Side-chain swaps in a minibinder for CheW

The target is the purine-binding chemotaxis protein CheW from Clostridiaceae.

Target sequence: MNGKALTFFINEKMFGLDIKLVKEISRKVEFSEVPDSDPNIVGLMNLRGQVVTLFRLSNILELESSSQNDESACIILKALPNQPHQIGFLIDRTGDVVDIQDGWCEKTPANVEEVKSEYIKEVVKLDNKLLLMLDTDVVFDTQ

Starting binder: SEEERVKKLFKIYKLIIIYLVKGDEKILKEAKKIFKSFNEENREAVRGLLKALLRVNLKGKKESIRETMEYLEN

Modelled complex:
Amino acid sequence: MNGKALTFFINEKMFGLDIKLVKEISRKVEFSEVPDSDPNIVGLMNLRGQVVTLFRLSNILELESSSQNDESACIILKALPNQPHQIGFLIDRTGDVVDIQDGWCEKTPANVEEVKSEYIKEVVKLDNKLLLMLDTDVVFDTQ
Amino acid sequence: SEEERVKKLFKIYKLIIIYLVKGDEKILKEAKKIFKSFNEENREAVRGLLKALLRVNLKGKKESIRETMEYLEN
């Protein structure tokens, strides 16, 4: 991609997604649990009168989370034209916004940093780190 | 009040989510009772939840989610 990516961390791995997909970030993650539910669901949030379903992205990606509660955050995605309900996902912590050029990206040939390549759209090599760009069509099944 | 509306929505949302995991028809019947008691604004919120669940493939349960919506509407 060419543009701005919002970066974030799960299990010390750096992920990103196009910032155009992001409605907001919430650092005060308060939610109502759904006991005995799907492990991919963290719970339900009341975001200024709107109910948002909060997903456990670490579990969706088949990774462990290492977040402490005081450092956890969530990312709220913009609604899709045919899906007005907002969703969010829990992350360990936020990172910086990074400007990405098309020439920096390559398709992941296999698993990278123990993340299955099916979840990753492309990999961006930054100085001492890899930025794993989420394939949001795969992760969130937006079709 | 807005707070009371959110609590009612939380209740039916949780029932739907648990039903999709357990398949307990008693849970689905309770969800339908609540859905039928709702005004159109609240019913639209429930439809929004089911559409949001389709954005995340809950172990390939897209058909079950769609069938749940049909059941609640009838």
């Amino acid at each position: 991609m060419n543009g701005k990516a919002l970066t974030f961390f799960i299990n010390e791995k750096m992920f990103g997604l196009d910032i155009k997909l992001v409605k907001e970030i919430s650092r005060k993650v308060e939610f109502s649990e759904v006991p005995d539910s799907d492990p991919n669901i963290v719970g339900l949030m009341n975001l200024r009168g709107q109910v948002v379903t909060l997903f456990r992205l670490s579990n969706i990606l088949e990774l462990e989370s290492s977040s402490q509660n005081d450092e956890s955050a969530c990312i709220i995605l913009k609604a899709l034209p045919n899906q007005p309900h907002q969703i969010g996902f829990l992350i360990d912590r936020t990172g910086d916004v990074v400007d990405i050029q098309d020439g920096w990206c390559e398709k992941t040939p296999a698993n990278v940093e123990e993340v299955k390549s099916e979840y990753i759209k492309e990999v961006v090599k930054l100085d001492n780190k890899l930025l794993l760009m989420l394939d949001t069509d795969v992760v969130f099944d937006t079709q | 009040s807005e707070e009371e509306r959110v609590k009612k929505l939380f209740k039916i949302y949780k029932l739907i989510i648990i039903y999709l995991v357990k398949g307990d028809e008693k849970i689905l019947k309770e969800a339908k009772k609540i859905f039928k008691s709702f005004n159109e604004e609240n019913r639209e919120a429930v439809r929004g939840l089911l559409k949001a669940l389709l954005r995340v493939n809950l172990k390939g349960k897209k058909e079950s989610i769609r069938e749940t919506m049909e059941y609640l509407e009838n």

Every structure and every verdict on binding here comes from computation, not from experiment.

Variant 1 is V21A+K51Q. The binder's Val21, in helix 1, rests on target Ser37 and Asp38, while its Lys51, in helix 3, only grazes target Gln83. How does the pair compare with the starting design?

Prediction: It is advantageous and becomes the incumbent, the best design so far. Ala21 touches only Ser37, Gln51 settles against Gln83, and binder Leu49 reaches target His85. Pairing neutral amides may suit the Gln83 site, but neither swap can be credited separately.

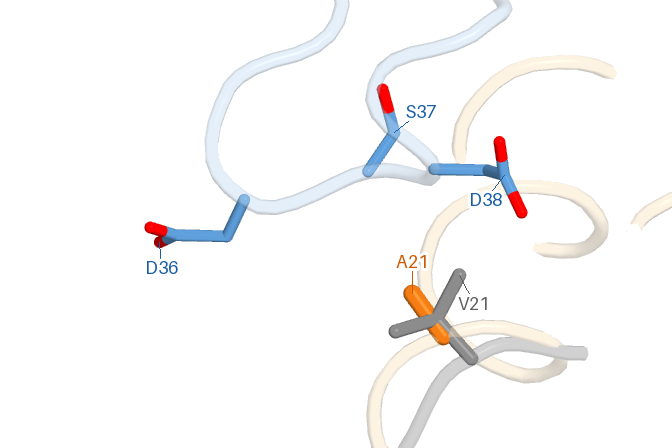
V21A beside target Asp36, Ser37 and Asp38, with the old side chain gray, the new one orange and target residues blue. Dashes in these pictures mark polar contacts in a single prediction; the text goes by what most predictions agree on, which may be fewer bonds.

Variant 2 is Y13M. In helix 1, binder Tyr13 lies against target Leu44, Val51 and His85. What happens when methionine replaces the ring?

Prediction: The swap is advantageous, so Y13M joins V21A+K51Q in the incumbent. Met13 keeps Val51 and His85 but leaves Leu44. Binder Lys14 also leaves Leu44, packing against target Ser32 and hydrogen bonding to the Glu33 backbone. A flexible, nonpolar chain may let this helix sit more comfortably.

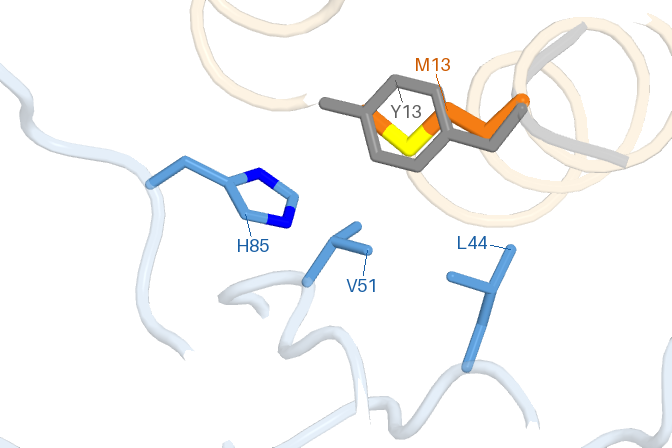
Y13M with target Leu44, Val51 and His85.

Variant 3 is I17L+G23M. Binder Ile17, in helix 1, meets target Val34 and Ile41, whereas the binder's loop residue Gly23 has no lasting partner. Do these swaps matter?

Prediction: They are tolerated, with no real change, and the incumbent stays. Leu17 keeps both partners and adds target Leu44, while Met23 stays off the interface. Leucine probably serves this nonpolar patch much as isoleucine does.

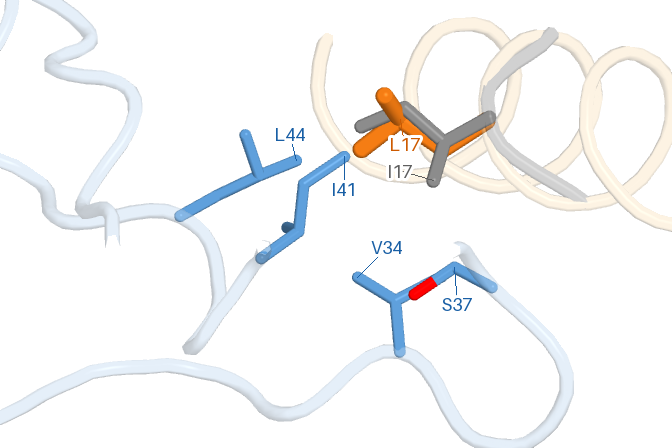
I17L with target Val34, Ser37, Ile41 and Leu44.

Variant 4 is F10I. The ring of binder Phe10, in helix 1, spreads over target Ser32, Leu44, Met45, Asn46 and Val51. What does a smaller, branched side chain do here?

Prediction: F10I is tolerated, level with the incumbent, and is not kept. Ile10 holds only Leu44 and Val51, but binder Ile17 now reaches Leu44 and binder Leu49 reaches Val51. Nonpolar cover of this strand surface may matter more than the ring itself.

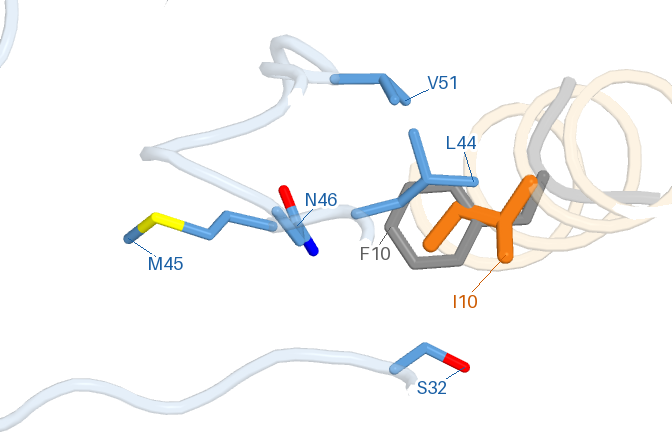
F10I with target Ser32, Leu44, Met45, Asn46 and Val51.

Variant 5 is I17S+A52L. Binder Ile17 sits on target Val34 and Ile41, and binder Ala52, in helix 3, just brushes target His85 and Ile87. What comes of shrinking one and enlarging the other?

Prediction: The result is severely damaging. Leu52 packs against target Thr53, Phe55, His85 and Ile87, but Ser17 hardly reaches Val34 and Ser37, and binder Ile18 loses Val34. Stripping nonpolar cover from position 17 is a plausible cause, as is crowding at 52.

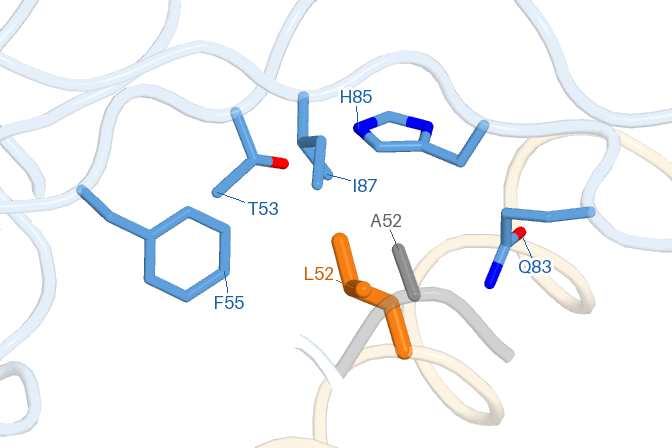
A52L with target Thr53, Phe55, Gln83, His85 and Ile87.

Variant 6 is Q51Y+A52H. Binder Gln51 leans on target Gln83, and Ala52 is in faint contact with target His85 and Ile87. How do neighboring rings fare in helix 3?

Prediction: Together they are heavily damaging. Tyr51 finds no stable partner, while His52 hydrogen bonds to Gln83 and touches His85. In helix 1, Lys14 loses its bond to the target's Glu33 backbone. Extra bulk may shift the whole binder, though either swap could be responsible.

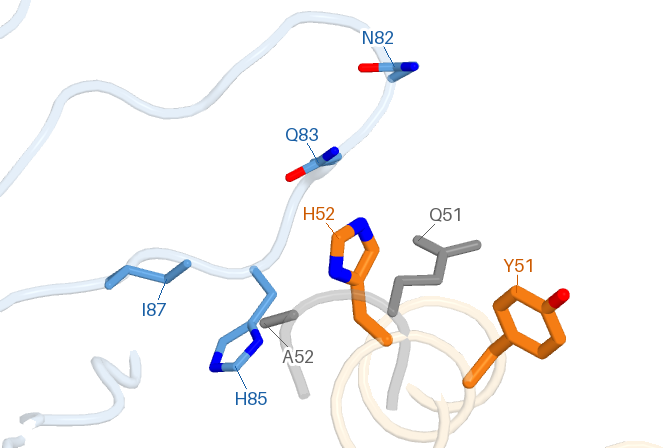
A52H and Q51Y with target Asn82, Gln83, His85 and Ile87.

Variant 7 is F10L+R55E. Binder Phe10 covers the target surface around Leu44 and Val51. Binder Arg55, in helix 3, packs against target Leu80 and Asp141 and hydrogen bonds to Gln83. What follows from trimming the ring and reversing the charge?

Prediction: This pair is damaging. Leu10 retains just Leu44 and Val51. Glu55 touches Gln83 and hydrogen bonds to target His85, but leaves Leu80 and Asp141. Since isoleucine at 10 is tolerated with the same partners, suspicion falls on placing a negative charge near Asp141.

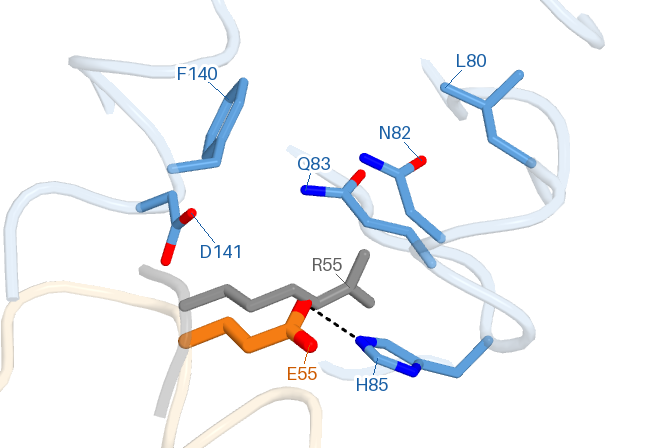
R55E with target Leu80, Asn82, Gln83, His85, Phe140 and Asp141.

Variant 8 is L9Y+A21L. In helix 1, binder Leu9 touches target Val51 and binder Ala21 touches target Ser37. How does enlarging both turn out?

Prediction: The incumbent stays well ahead, as the swaps are strongly damaging. Tyr9 still meets Val51, Leu21 spreads across target Asp36, Ser37 and Asp38, and binder Phe10 loses target Asn46. A greasy side chain may suit that acidic loop poorly, or the tyrosine may disturb its neighbors.

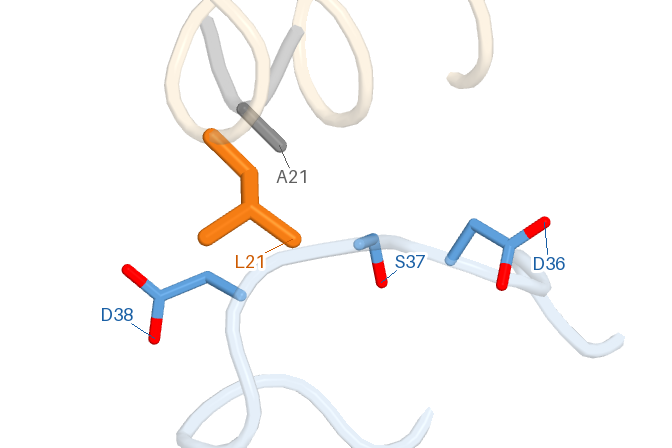
A21L with target Asp36, Ser37 and Asp38.

Variant 9 is K14Y+V56M. Binder Lys14 hydrogen bonds to target Ser32 and the Glu33 backbone, and packs against Ser32 and Val34. Binder Val56, in helix 3, meets target Phe55 and Phe140. What do tyrosine and methionine make of these sites?

Prediction: The combination is badly damaging. Met56 keeps both aromatic partners, while Tyr14 lies on Val34 and target Leu44 without the lysine's hydrogen bonds. Losing that polar anchor is a likely cost, although the longer chain at 56 may contribute.

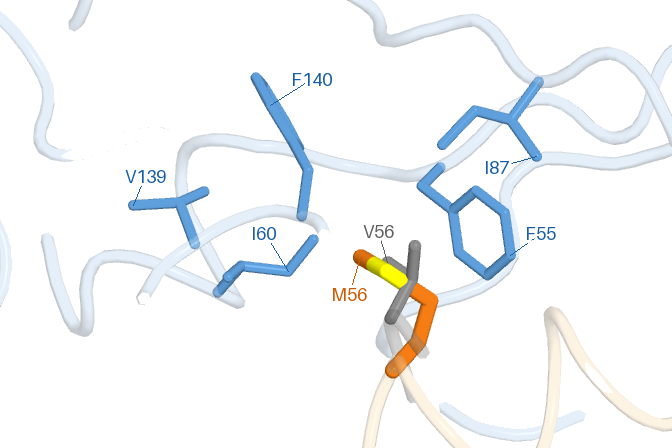
V56M with target Phe55, Ile60, Ile87, Val139 and Phe140.

Variant 10 is I17L alone, at the binder position that meets target Val34 and Ile41. How does it behave without G23M?

Prediction: Again it is tolerated, and the incumbent is unchanged. Leu17 adds target Leu44, while binder Lys14 loses its packing against target Ser32. The isomers seem interchangeable here, and an added contact need not be a gain.

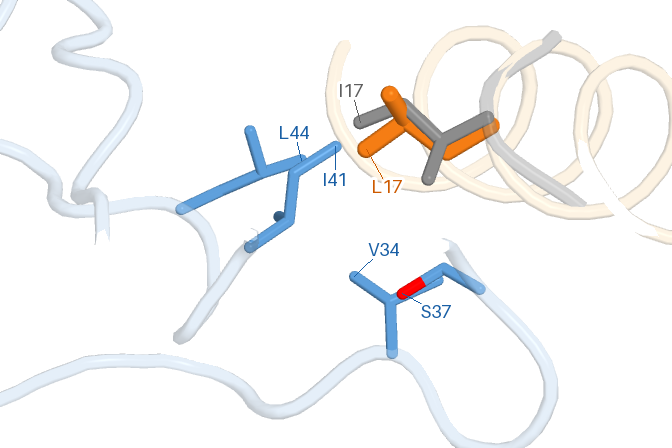
I17L with target Val34, Ser37, Ile41 and Leu44.

Variant 11 is L49F. Binder Leu49, in helix 3, rests against target Thr53 and His85. Does an aromatic ring alter the picture?

Prediction: Little changes, so the swap is tolerated but not adopted. Phe49 keeps His85 and gives up Thr53, while binder Leu58 picks up target Ile41. The site appears to accept either nonpolar shape.

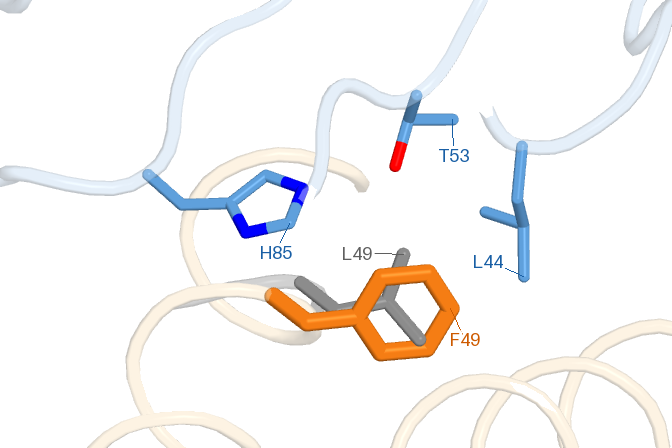
L49F with target Leu44, Thr53 and His85.

Variant 12 is V6Q+L49M. Binder Val6, in helix 1, sits on target Asn46 and Gly49, and binder Leu49 on target Thr53 and His85. What is the effect of longer chains at both positions?

Prediction: The effect is damaging. Gln6 hydrogen bonds to the Gly49 backbone but leaves Asn46. Met49 trades its partners for target Val51, which binder Met13 no longer touches. The new bond may not repay the lost packing, though the blame cannot be divided.

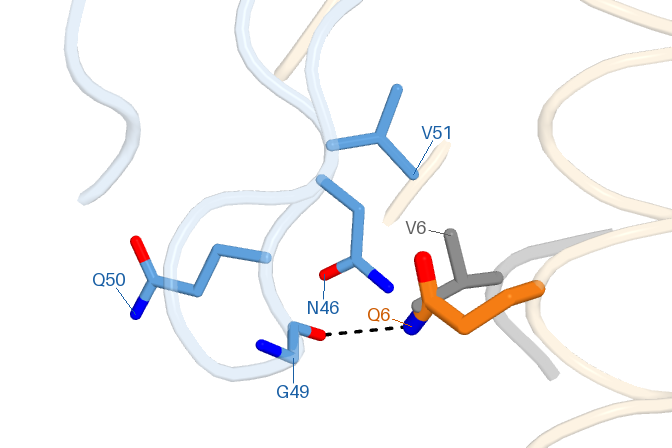
V6Q with target Asn46, Gly49, Gln50 and Val51.

Variant 13 is A21Q. Binder Ala21 touches only target Ser37, in the acidic loop. How does a longer, polar side chain compare?

Prediction: Glutamine is tolerated, making no clear difference, and alanine stays. Gln21 reaches target Asp36 as well as Ser37. Length alone therefore seems an unlikely explanation for the L9Y+A21L result, which points instead to leucine's greasiness or shape, or to Tyr9.

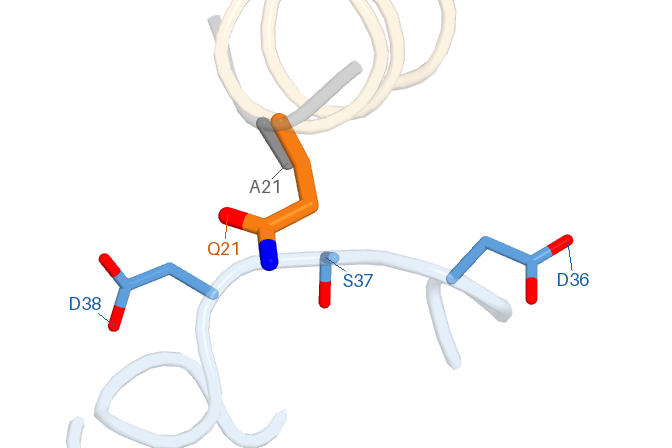
A21Q with target Asp36, Ser37 and Asp38.

Variant 14 is K14M+K22M. Binder Lys14 bonds to target Ser32 and the Glu33 backbone, while binder Lys22, also in helix 1, scarcely touches target Asp36. What happens when both become uncharged chains of similar length?

Prediction: A large setback makes this pair damaging. Met14 packs against target Ser32, Val34 and Leu44 without hydrogen bonding, and Met22 lies on Asp36. As with Tyr14, packing seems a poor substitute for the amino group, though losing Lys22's charge near acidic residues may also hurt.

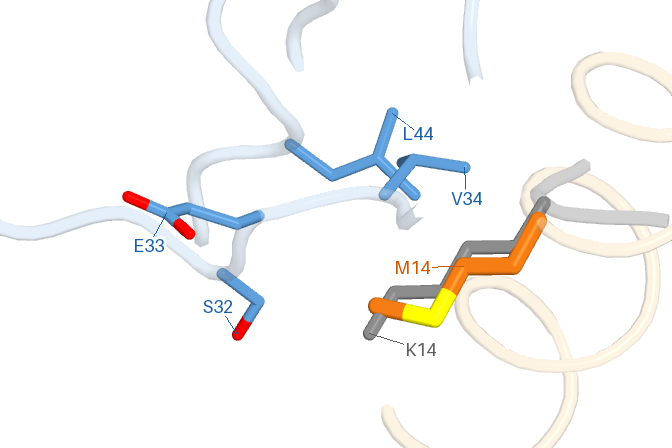
K14M with target Ser32, Glu33, Val34 and Leu44.

Variant 15 is I17M+G48N. Binder Ile17 covers target Val34 and Ile41, and binder Gly48, in helix 3, lies just within reach of target His85. Where does this pair land?

Prediction: It lands beside the incumbent, tolerated but not carried forward. Met17 keeps both partners and adds target Leu44, and Asn48 packs against His85. Position 17 apparently needs nonpolar bulk more than a particular shape.

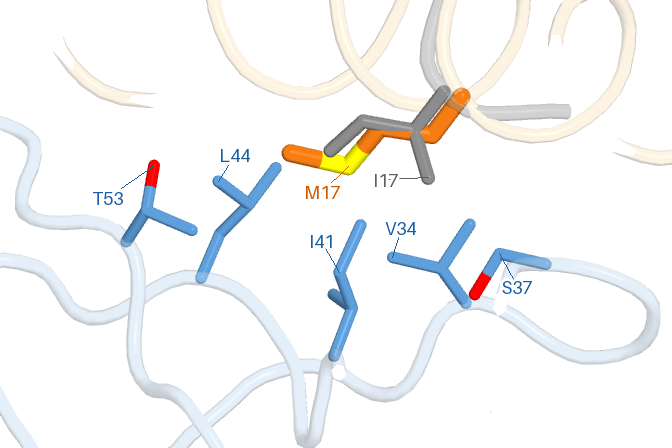
I17M with target Val34, Ser37, Ile41, Leu44 and Thr53.

Variant 16 is F10Y+M13Y. Binder Phe10 spans target Ser32, Leu44, Met45, Asn46 and Val51, and binder Met13 meets Val51 and His85. How does tyrosine do at both positions?

Prediction: The pair is damaging. Tyr10 keeps most of its packing and hydrogen bonds to the Asn46 backbone, while Tyr13 regains Leu44 but misses His85. Undoing the advantageous Y13M may be explanation enough, so the effect of Tyr10 remains unclear.

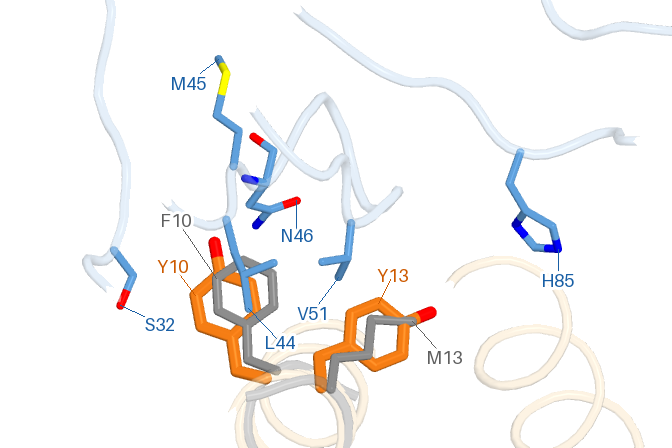
F10Y and M13Y with target Ser32, Leu44, Met45, Asn46, Val51 and His85.

The best design overall is variant 2, carrying Y13M+V21A+K51Q. It is predicted to be far better than the start, with a confidently modelled interface.

Final binder: SEEERVKKLFKIMKLIIIYLAKGDEKILKEAKKIFKSFNEENREAVRGLLQALLRVNLKGKKESIRETMEYLEN

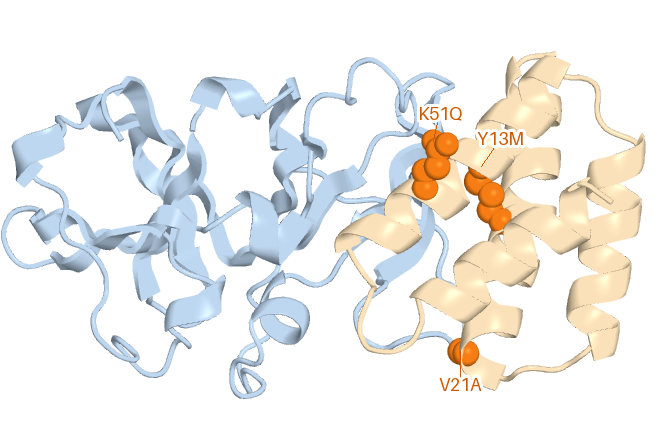
The whole final complex, with the target pale blue, the binder pale orange and side chains that differ from the start as orange spheres.

For this target, the predictions favor nonpolar cover from helix 1 over CheW's Val34, Ile41, Leu44 and Val51. Binder position 10 takes phenylalanine or isoleucine, 13 prefers methionine to tyrosine, and 17 accepts isoleucine, leucine or methionine. Val6 and Leu9 extend that surface. Lysine at 14 supplies hydrogen bonds to target Ser32 and Glu33, and alanine or glutamine at 21 suits the acidic loop.

In helix 3, the favored set is leucine or phenylalanine at 49 against target His85, glutamine at 51 against Gln83, a small residue at 52, and arginine at 55 near Asp141. Binder Leu53 and Val56 cover target Phe55, with Val56 also reaching Phe140. Just beyond, binder Asn57 and Lys61 engage target Asp38 through a hydrogen bond and a salt bridge.

The predictions argue most against replacing Lys14 or enlarging Ala52, and also against serine at 17, glutamate at 55, tyrosine at 9 or 51 and leucine at 21. Each of these warnings rests on paired swaps, so it marks a suspect rather than a proven cause.